The target was an integrase DNA-binding domain-containing protein from Pseudomonadota.

Target sequence: MPLSDIACKRAKPKDKPYRLSDGDGLYLRVQTNGSKLWQLRYLYLDKENILSFGQYPLVSLLGARGKRDEAKKLLIAGIDPAARRKQEKITAITEARGACAA

Starting nanobody, numbered sequentially along the chain: QVQLVESGGGLVQSGDSLRLSCTASGRSIRLLTLGWYRQAPGKRRELVADITHRGSTDYADSVKGRFTISRDNTKDTVYLQMNSLKPEDTAVYYCNATDLALLKEYWGKGTQVTVSS

The two are predicted to dock like this:
Amino acid sequence: MPLSDIACKRAKPKDKPYRLSDGDGLYLRVQTNGSKLWQLRYLYLDKENILSFGQYPLVSLLGARGKRDEAKKLLIAGIDPAARRKQEKITAITEARGACAA
Amino acid sequence: QVQLVESGGGLVQSGDSLRLSCTASGRSIRLLTLGWYRQAPGKRRELVADITHRGSTDYADSVKGRFTISRDNTKDTVYLQMNSLKPEDTAVYYCNATDLALLKEYWGKGTQVTVSS
């Protein structure tokens, strides 16, 4: 059952963290302190992984779905989305340092 | 494509037990995460229990100790054993299968469970 933006906004904390599914592996995790974290559950090489996409509402429902859809394309291509994000972060740091050194 | 068909719902009295079954066709469930959700009138659909492809389970707090999810990959079937049923368990129960490798999920049409006091 896909989420609505109203459902994301009105989700209230409970005694324990819980999650609301948007479908296709995307969840909104509602923490006990009321913070709401976008998470993607997925399998890579038979292992379950979780990839965080940031907090609602700074990352919108539409934005989180976009990140899920990008991850889906990587998974279909046999690429771990978490590894790709880590490499992109490393590449960005290297290019910043290279620009300074060059 | 995966088609999911639930069975085992019905009308029971408080304290009774029911066992729900959900049979998949179209592909093996071996690598799927399987789950049961429920929706009472006027309420949102909520997770009841799920079970990963490796057999790890998770339960809603309201059903822990009373409900047990299990899977039989040779029959492509997921079960929900529901013990000590209460009127608040009254809902339509939906089977869910999720391919977390492809980020795709499938739903059954649901089966009604009604618990009278």

Every structure here was predicted, and every effect was judged from a computed assessment of the interface rather than measured.

## Mutant 1: K104R

K104, in the binder's CDR3 loop, only grazed target D24 before K104R exchanged it for arginine. Predicted binding was essentially unchanged, and the starting design remained the current lead.

R104 lay near the like charge of target K72. Elsewhere, binder D61 gained a salt bridge to target K14, while binder R44, D50 and K64 parted from target A7, R41 and K16, respectively. These shifts may have offset one another.

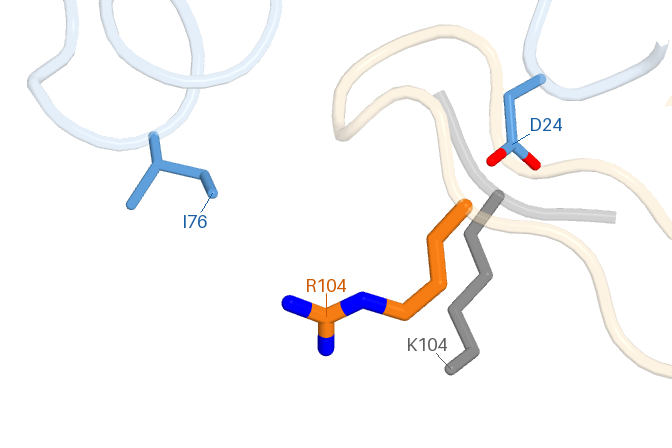
K104R near target D24 and I76, with the old side chain in gray, the new one in orange and target residues in blue. Here and below, any dashes link polar atoms that lie close in one sampled model; the text counts only contacts that most of the models share.

## Mutant 2: L102Q/E105D

L102Q/E105D altered two CDR3 residues. L102 had made marginal contact with target K72, while E105 rested against target G23 and formed backbone-mediated hydrogen bonds with target D24, despite their shared negative charge. The mutant came out ahead in the prediction and became the current lead.

Both new residues kept the old contacts, which therefore did not explain the gain. A shorter acid may have fitted better beside D24, or glutamine may have suited a position with little to bury, but neither mutation was tested alone.

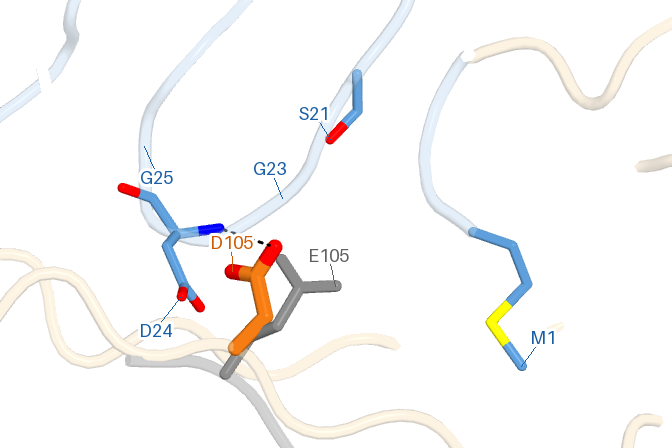
E105D with target M1, S21, G23, D24 and G25.

## Mutant 3: L100I/K104E

L100I/K104E combined a change of shape with a charge reversal in CDR3. L100 had lain against target Y42 and L43, with a main-chain hydrogen bond to the latter, and K104 had just brushed target D24. The pair was computed to be strongly unfavorable and was dropped.

The model could not place this binder reliably. Isoleucine branches next to the backbone and might have disturbed the hydrogen bond, while glutamate might have been repelled by D24. Either could have been responsible.

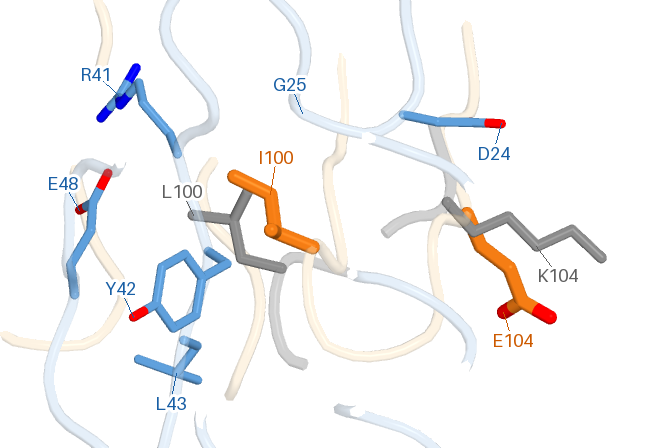
L100I/K104E laid onto the earlier design's pose, with target D24, R41, Y42 and L43.

## Mutant 4: Q102D/L103Y

Q102D/L103Y changed neighbors with very different roles in CDR3. Q102 hardly reached target K72, whereas L103 nestled among target D24, L40, Y42, A71, K72 and L75. By the model, the mutant was far less likely to bind, and the current lead stood.

No dependable binding geometry emerged. Tyrosine may have been too large for the mostly nonpolar pocket between the target's strand and helix, although the added acid at position 102 could also have contributed.

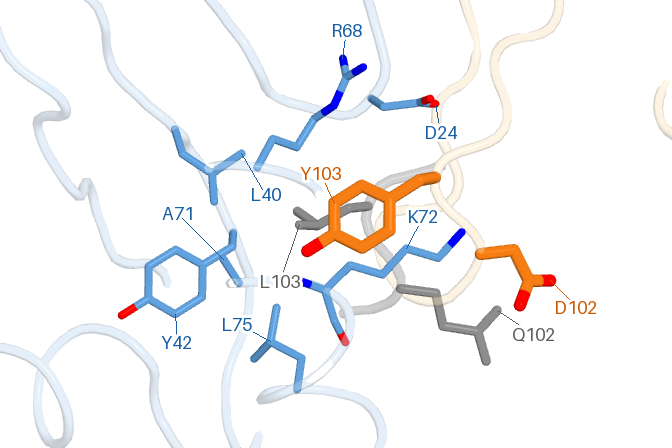
Q102D/L103Y with target L40, Y42, A71, K72 and L75.

## Mutant 5: A101P

A101P put proline into CDR3 where alanine had lightly touched target L43 and L75. It underperformed badly in silico and was not kept.

The complex was too uncertain for contacts to be assigned. Proline restricts the backbone and removes its amide hydrogen, so it plausibly distorted the stretch of loop that presented binder L100 and L103.

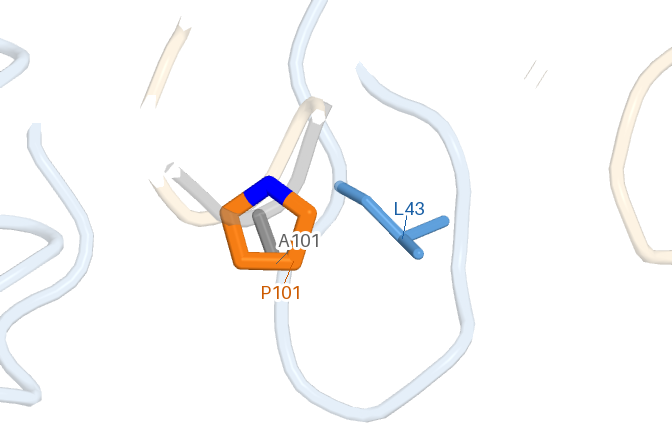
A101P beside target L43.

## Mutant 6: D50E/A101W

D50E/A101W lengthened a CDR2 acid that formed salt bridges with target R19 and R41, and enlarged the CDR3 alanine that skimmed target L43 and L75. This combination came out behind the current lead in the prediction and was set aside.

E50 retained both salt bridges, and W101 leaned against target L43 and Y44. The added contact gave no obvious reason for a loss. Fitting a bulky indole could have strained the loop, but this mutant alone could not separate the two mutations.

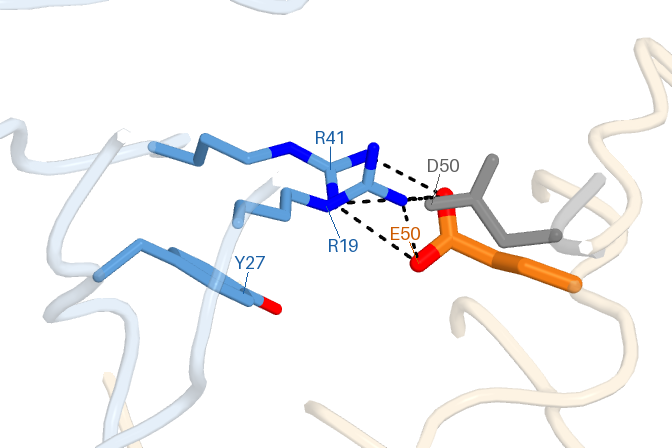
D50E with target R19, Y27 and R41.

## Mutant 7: H53L

H53L replaced a CDR2 histidine that sat against target L43. The mutant was about as likely to bind as the current lead, by the model, so histidine stayed.

L53 contacted target E48 instead. Trading one neighbor for another with so little effect suggested that the imidazole ring supplied nothing essential.

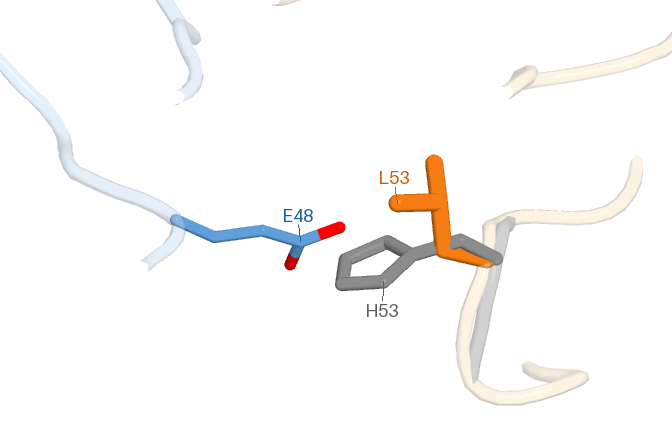
H53L near target E48, with the old binder laid onto the new pose.

## Mutant 8: D58N

D58, in CDR2, formed a salt bridge with target R19, and D58N removed its charge while preserving its size. The computed effect was roughly neutral, and the mutation was not carried forward.

N58 kept only a glancing contact with R19. The salt bridge thus appeared dispensable, perhaps because binder D50 also paired with that arginine.

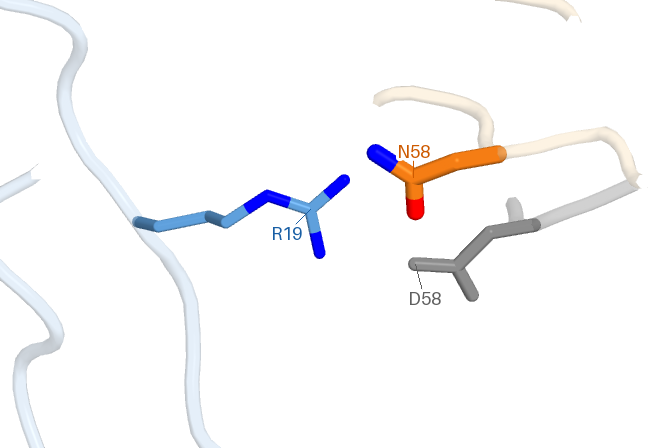
D58N beside target R19.

## Mutant 9: D50Y

D50Y put an aromatic ring in place of the CDR2 carboxylate that bridged target R19 and R41. The mutation was predicted to diminish binding sharply and was discarded.

The model found no convincing arrangement for the two proteins. Tyrosine could not balance the charge of two arginines and needed more room than aspartate, so lost attraction and crowding were both plausible causes.

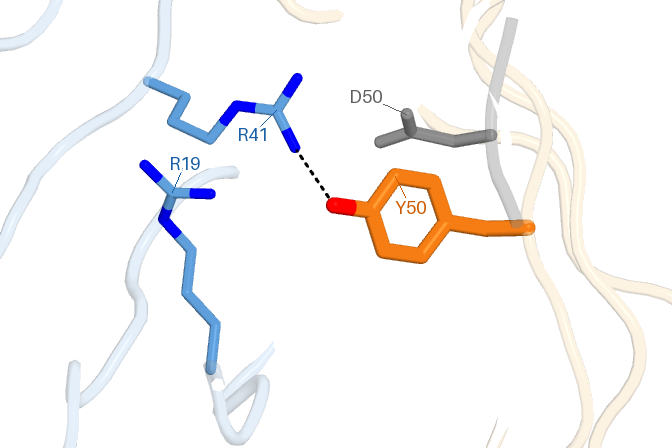
D50Y with target R19 and R41.

## Mutant 10: H53F/L103Y

H53F/L103Y changed the CDR2 histidine next to target L43 and the CDR3 leucine surrounded by target D24, L40, Y42, A71, K72 and L75. The mutant fell far behind in the prediction, leaving the current lead in place.

Its position on the target was unresolved. Since position 53 had tolerated leucine and L103Y had already appeared in one large loss, suspicion fell on the tyrosine, though phenylalanine was not cleared.

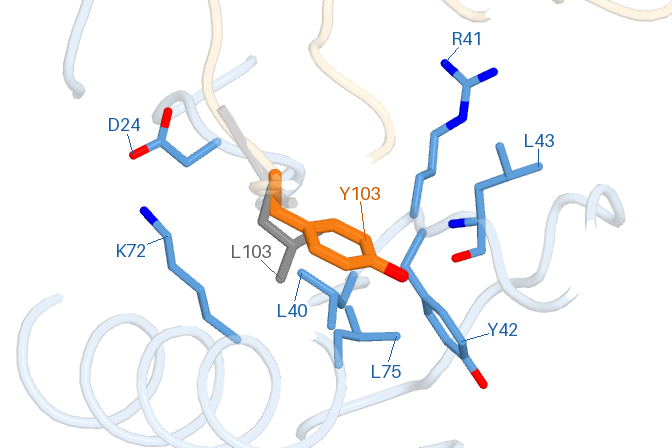
L103Y laid onto the earlier design's pose, among target L40, Y42, K72 and L75.

## Mutant 11: A101L/L103Y

A101L/L103Y enlarged two CDR3 side chains. A101 had been at the fringe of target L43 and L75, and L103 in the pocket that included target L40, Y42 and L75. Together the mutations were computed to be highly unfavorable, and neither was retained.

Again there was no trustworthy complex. L103Y had now accompanied a large loss with three different partners, a pattern consistent with a pocket too tight for tyrosine, although the mutation was never isolated.

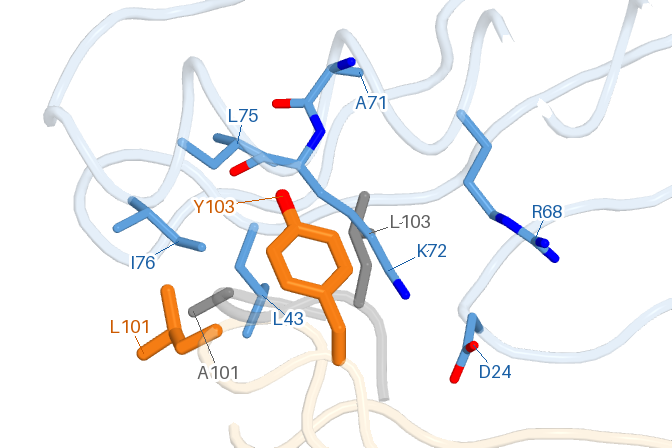
A101L/L103Y with target L43, A71, K72 and L75.

## Mutant 12: L100A

L100A trimmed the CDR3 leucine that contacted target Y42 and L43 and hydrogen-bonded to the L43 main chain. The mutant underperformed the current lead in silico and was not adopted.

Its docking was uncertain. Alanine could in principle make the same backbone hydrogen bond, so the loss suggested that leucine's nonpolar bulk helped hold this segment against the target strand.

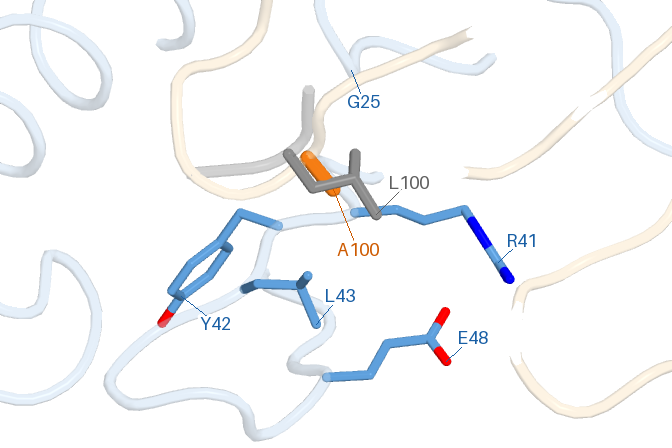
L100A with target R41, Y42, L43 and E48.

## Mutant 13: L103I

L103I moved a single methyl branch in the CDR3 residue enclosed by target D24, L40, Y42, A71, K72 and L75. By the model, binding became much less likely, and leucine was kept.

No well-defined binding mode remained. Because the two isomers are alike in volume and hydrophobicity, the result pointed to shape. The pocket, or the loop conformation needed to reach it, apparently favored a branch farther from the backbone.

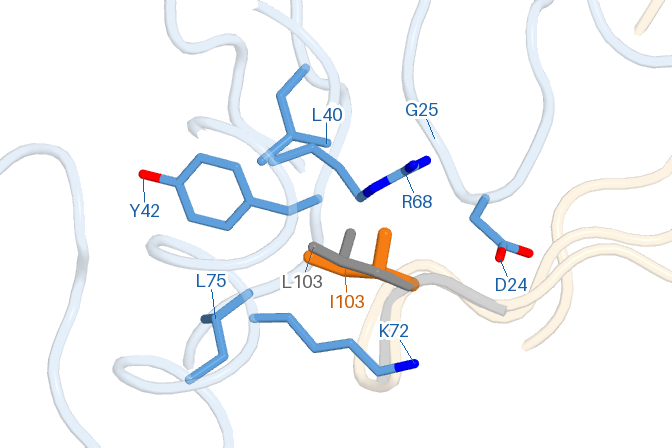
L103I among target D24, L40, Y42, K72 and L75.

## Mutant 14: D58F

D58F substituted phenylalanine for the CDR2 aspartate paired with target R19. A steep drop in binding was predicted, and the current lead was unchanged.

The model could not settle on an orientation for the binder. Loss of the salt bridge was an insufficient explanation, since asparagine had been tolerated. More likely, a large nonpolar ring was ill suited to a site that accepted small polar groups.

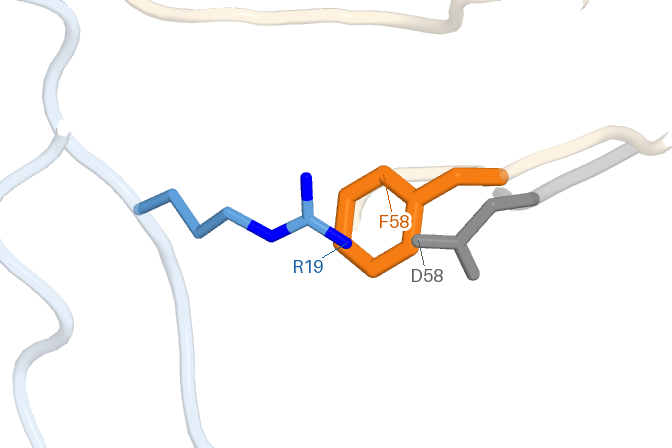
D58F beside target R19.

## Mutant 15: D50E

D50E, now on its own, added one methylene to the CDR2 acid that engaged target R19 and R41. It outperformed the current lead by a wide margin in silico and took its place.

E50 made the same two salt bridges, so the benefit may have lain in their geometry, with a longer side chain reaching both arginines more comfortably. The result also implicated A101W in the decline of mutant 6, which differed from this design only by the tryptophan. A favorable mutation had been masked by its partner.

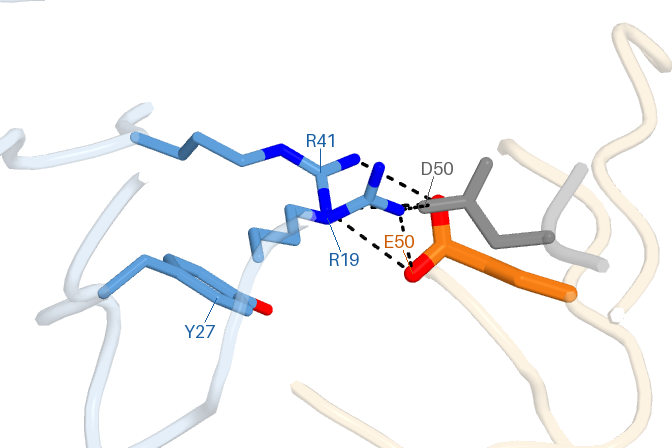
D50E alongside target R19, Y27 and R41.

## Mutant 16: R54V

R54, in CDR2, donated a hydrogen bond to the backbone of target D46, and R54V replaced it with a short nonpolar residue. The mutation was predicted to boost binding, and this mutant became the current lead.

V54 had no persistent contact with the target. However, L31 in the binder's CDR1 now rested against D46, while binder L103 lost its contact with target D24. Removing a long, flexible cation may have let the loops settle differently, which would make the benefit indirect.

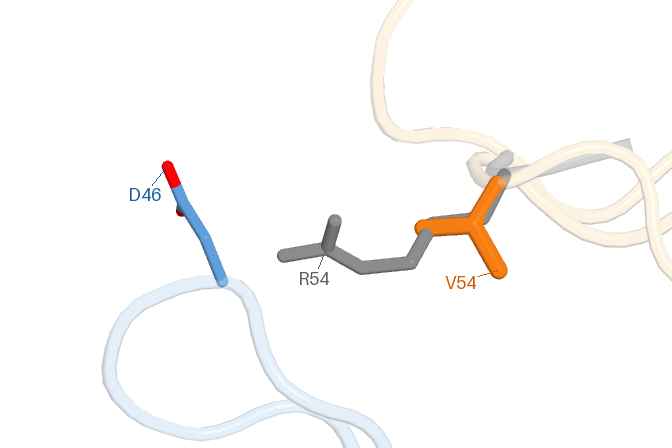
R54V near target D46.

## Mutant 17: L100K

In the current lead, CDR3 residue L100 touched target R41, Y42, L43 and E48 and kept its main-chain hydrogen bond to L43. L100K introduced a positive charge there. The mutant came out far behind in the prediction and was dropped.

K100 preserved those contacts and added a salt bridge to E48, but it also lay close to the positive R41. Elsewhere, binder H53 gained contact with target L43, and binder K64 moved away from target K16. Repulsion from R41 and the cost of partly burying a charge probably outweighed the new ion pair.

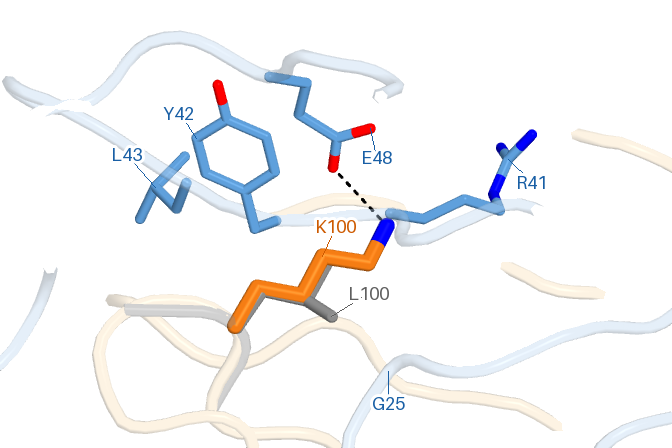
L100K with target R41, Y42, L43 and E48.

## Mutant 18: L103E

L103E placed an acid at the CDR3 position held by target L40, Y42, K72 and L75. It was computed to be very unfavorable and was not kept.

The predicted complex was unreliable. Although K72 offered a possible charge partner, the pocket was largely nonpolar, and stripping water from a carboxylate there was probably too costly.

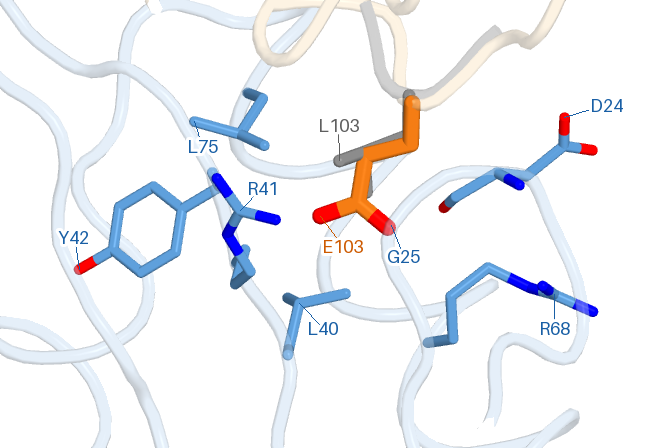
L103E laid onto the earlier design's pose, with target D24, L40, Y42, R68 and L75.

## Mutant 19: L100Q

L100Q put a neutral amide in place of the CDR3 leucine lying along target R41, Y42, L43 and E48. The mutant greatly underperformed in silico, and the current lead was retained.

Q100 kept the main-chain bond to L43 and gained a hydrogen bond to E48, but it no longer lay against R41, and binder L31 lost contact with target D46. As with lysine, a polar link to E48 seemed a poor exchange for leucine's hydrocarbon surface, even with no charge repulsion involved.

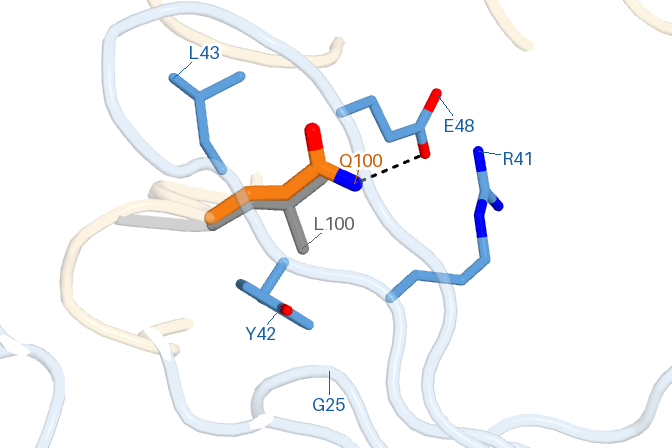
L100Q with target R41, Y42, L43 and E48.

## What the predictions favored

The best design overall was mutant 16, carrying D50E/R54V/L102Q/E105D. By the model, it was far more likely to bind than the starting nanobody, and its interface was predicted with confidence.

Final sequence: QVQLVESGGGLVQSGDSLRLSCTASGRSIRLLTLGWYRQAPGKRRELVAEITHVGSTDYADSVKGRFTISRDNTKDTVYLQMNSLKPEDTAVYYCNATDLAQLKDYWGKGTQVTVSS

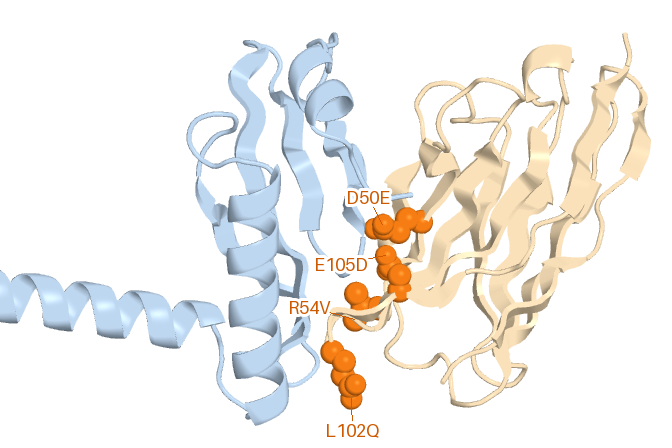
The final complex, with the target in pale blue, the binder in pale orange and side chains that differ from the start as orange spheres.

The predictions favored a binder anchored by two CDR3 leucines and a CDR2 acid. L100 lay along target R41, Y42 and L43 and bonded to the L43 backbone, while L103 occupied the pocket of target L40, Y42, K72 and L75. Every mutant that replaced either leucine fell behind, even with isoleucine. At binder position 50, facing target R19 and R41, glutamate was strongly preferred to aspartate, and tyrosine was strongly disfavored.

Around these anchors, the binder had more latitude. Position 58 accepted aspartate or asparagine, position 53 accepted histidine or leucine, and position 54 did better with valine than with arginine. Q102 and D105 were supported only as a pair, with D105 holding the hydrogen bonds to target D24.

The predictions argued against polar or truncated side chains at binder position 100, altered shape or charge at 103, proline or tryptophan in place of A101, and aromatic rings at 50 or 58. Extra contacts were a poor guide to computed binding, which favored keeping both leucines seated and giving the target's arginine pair an acid of suitable length.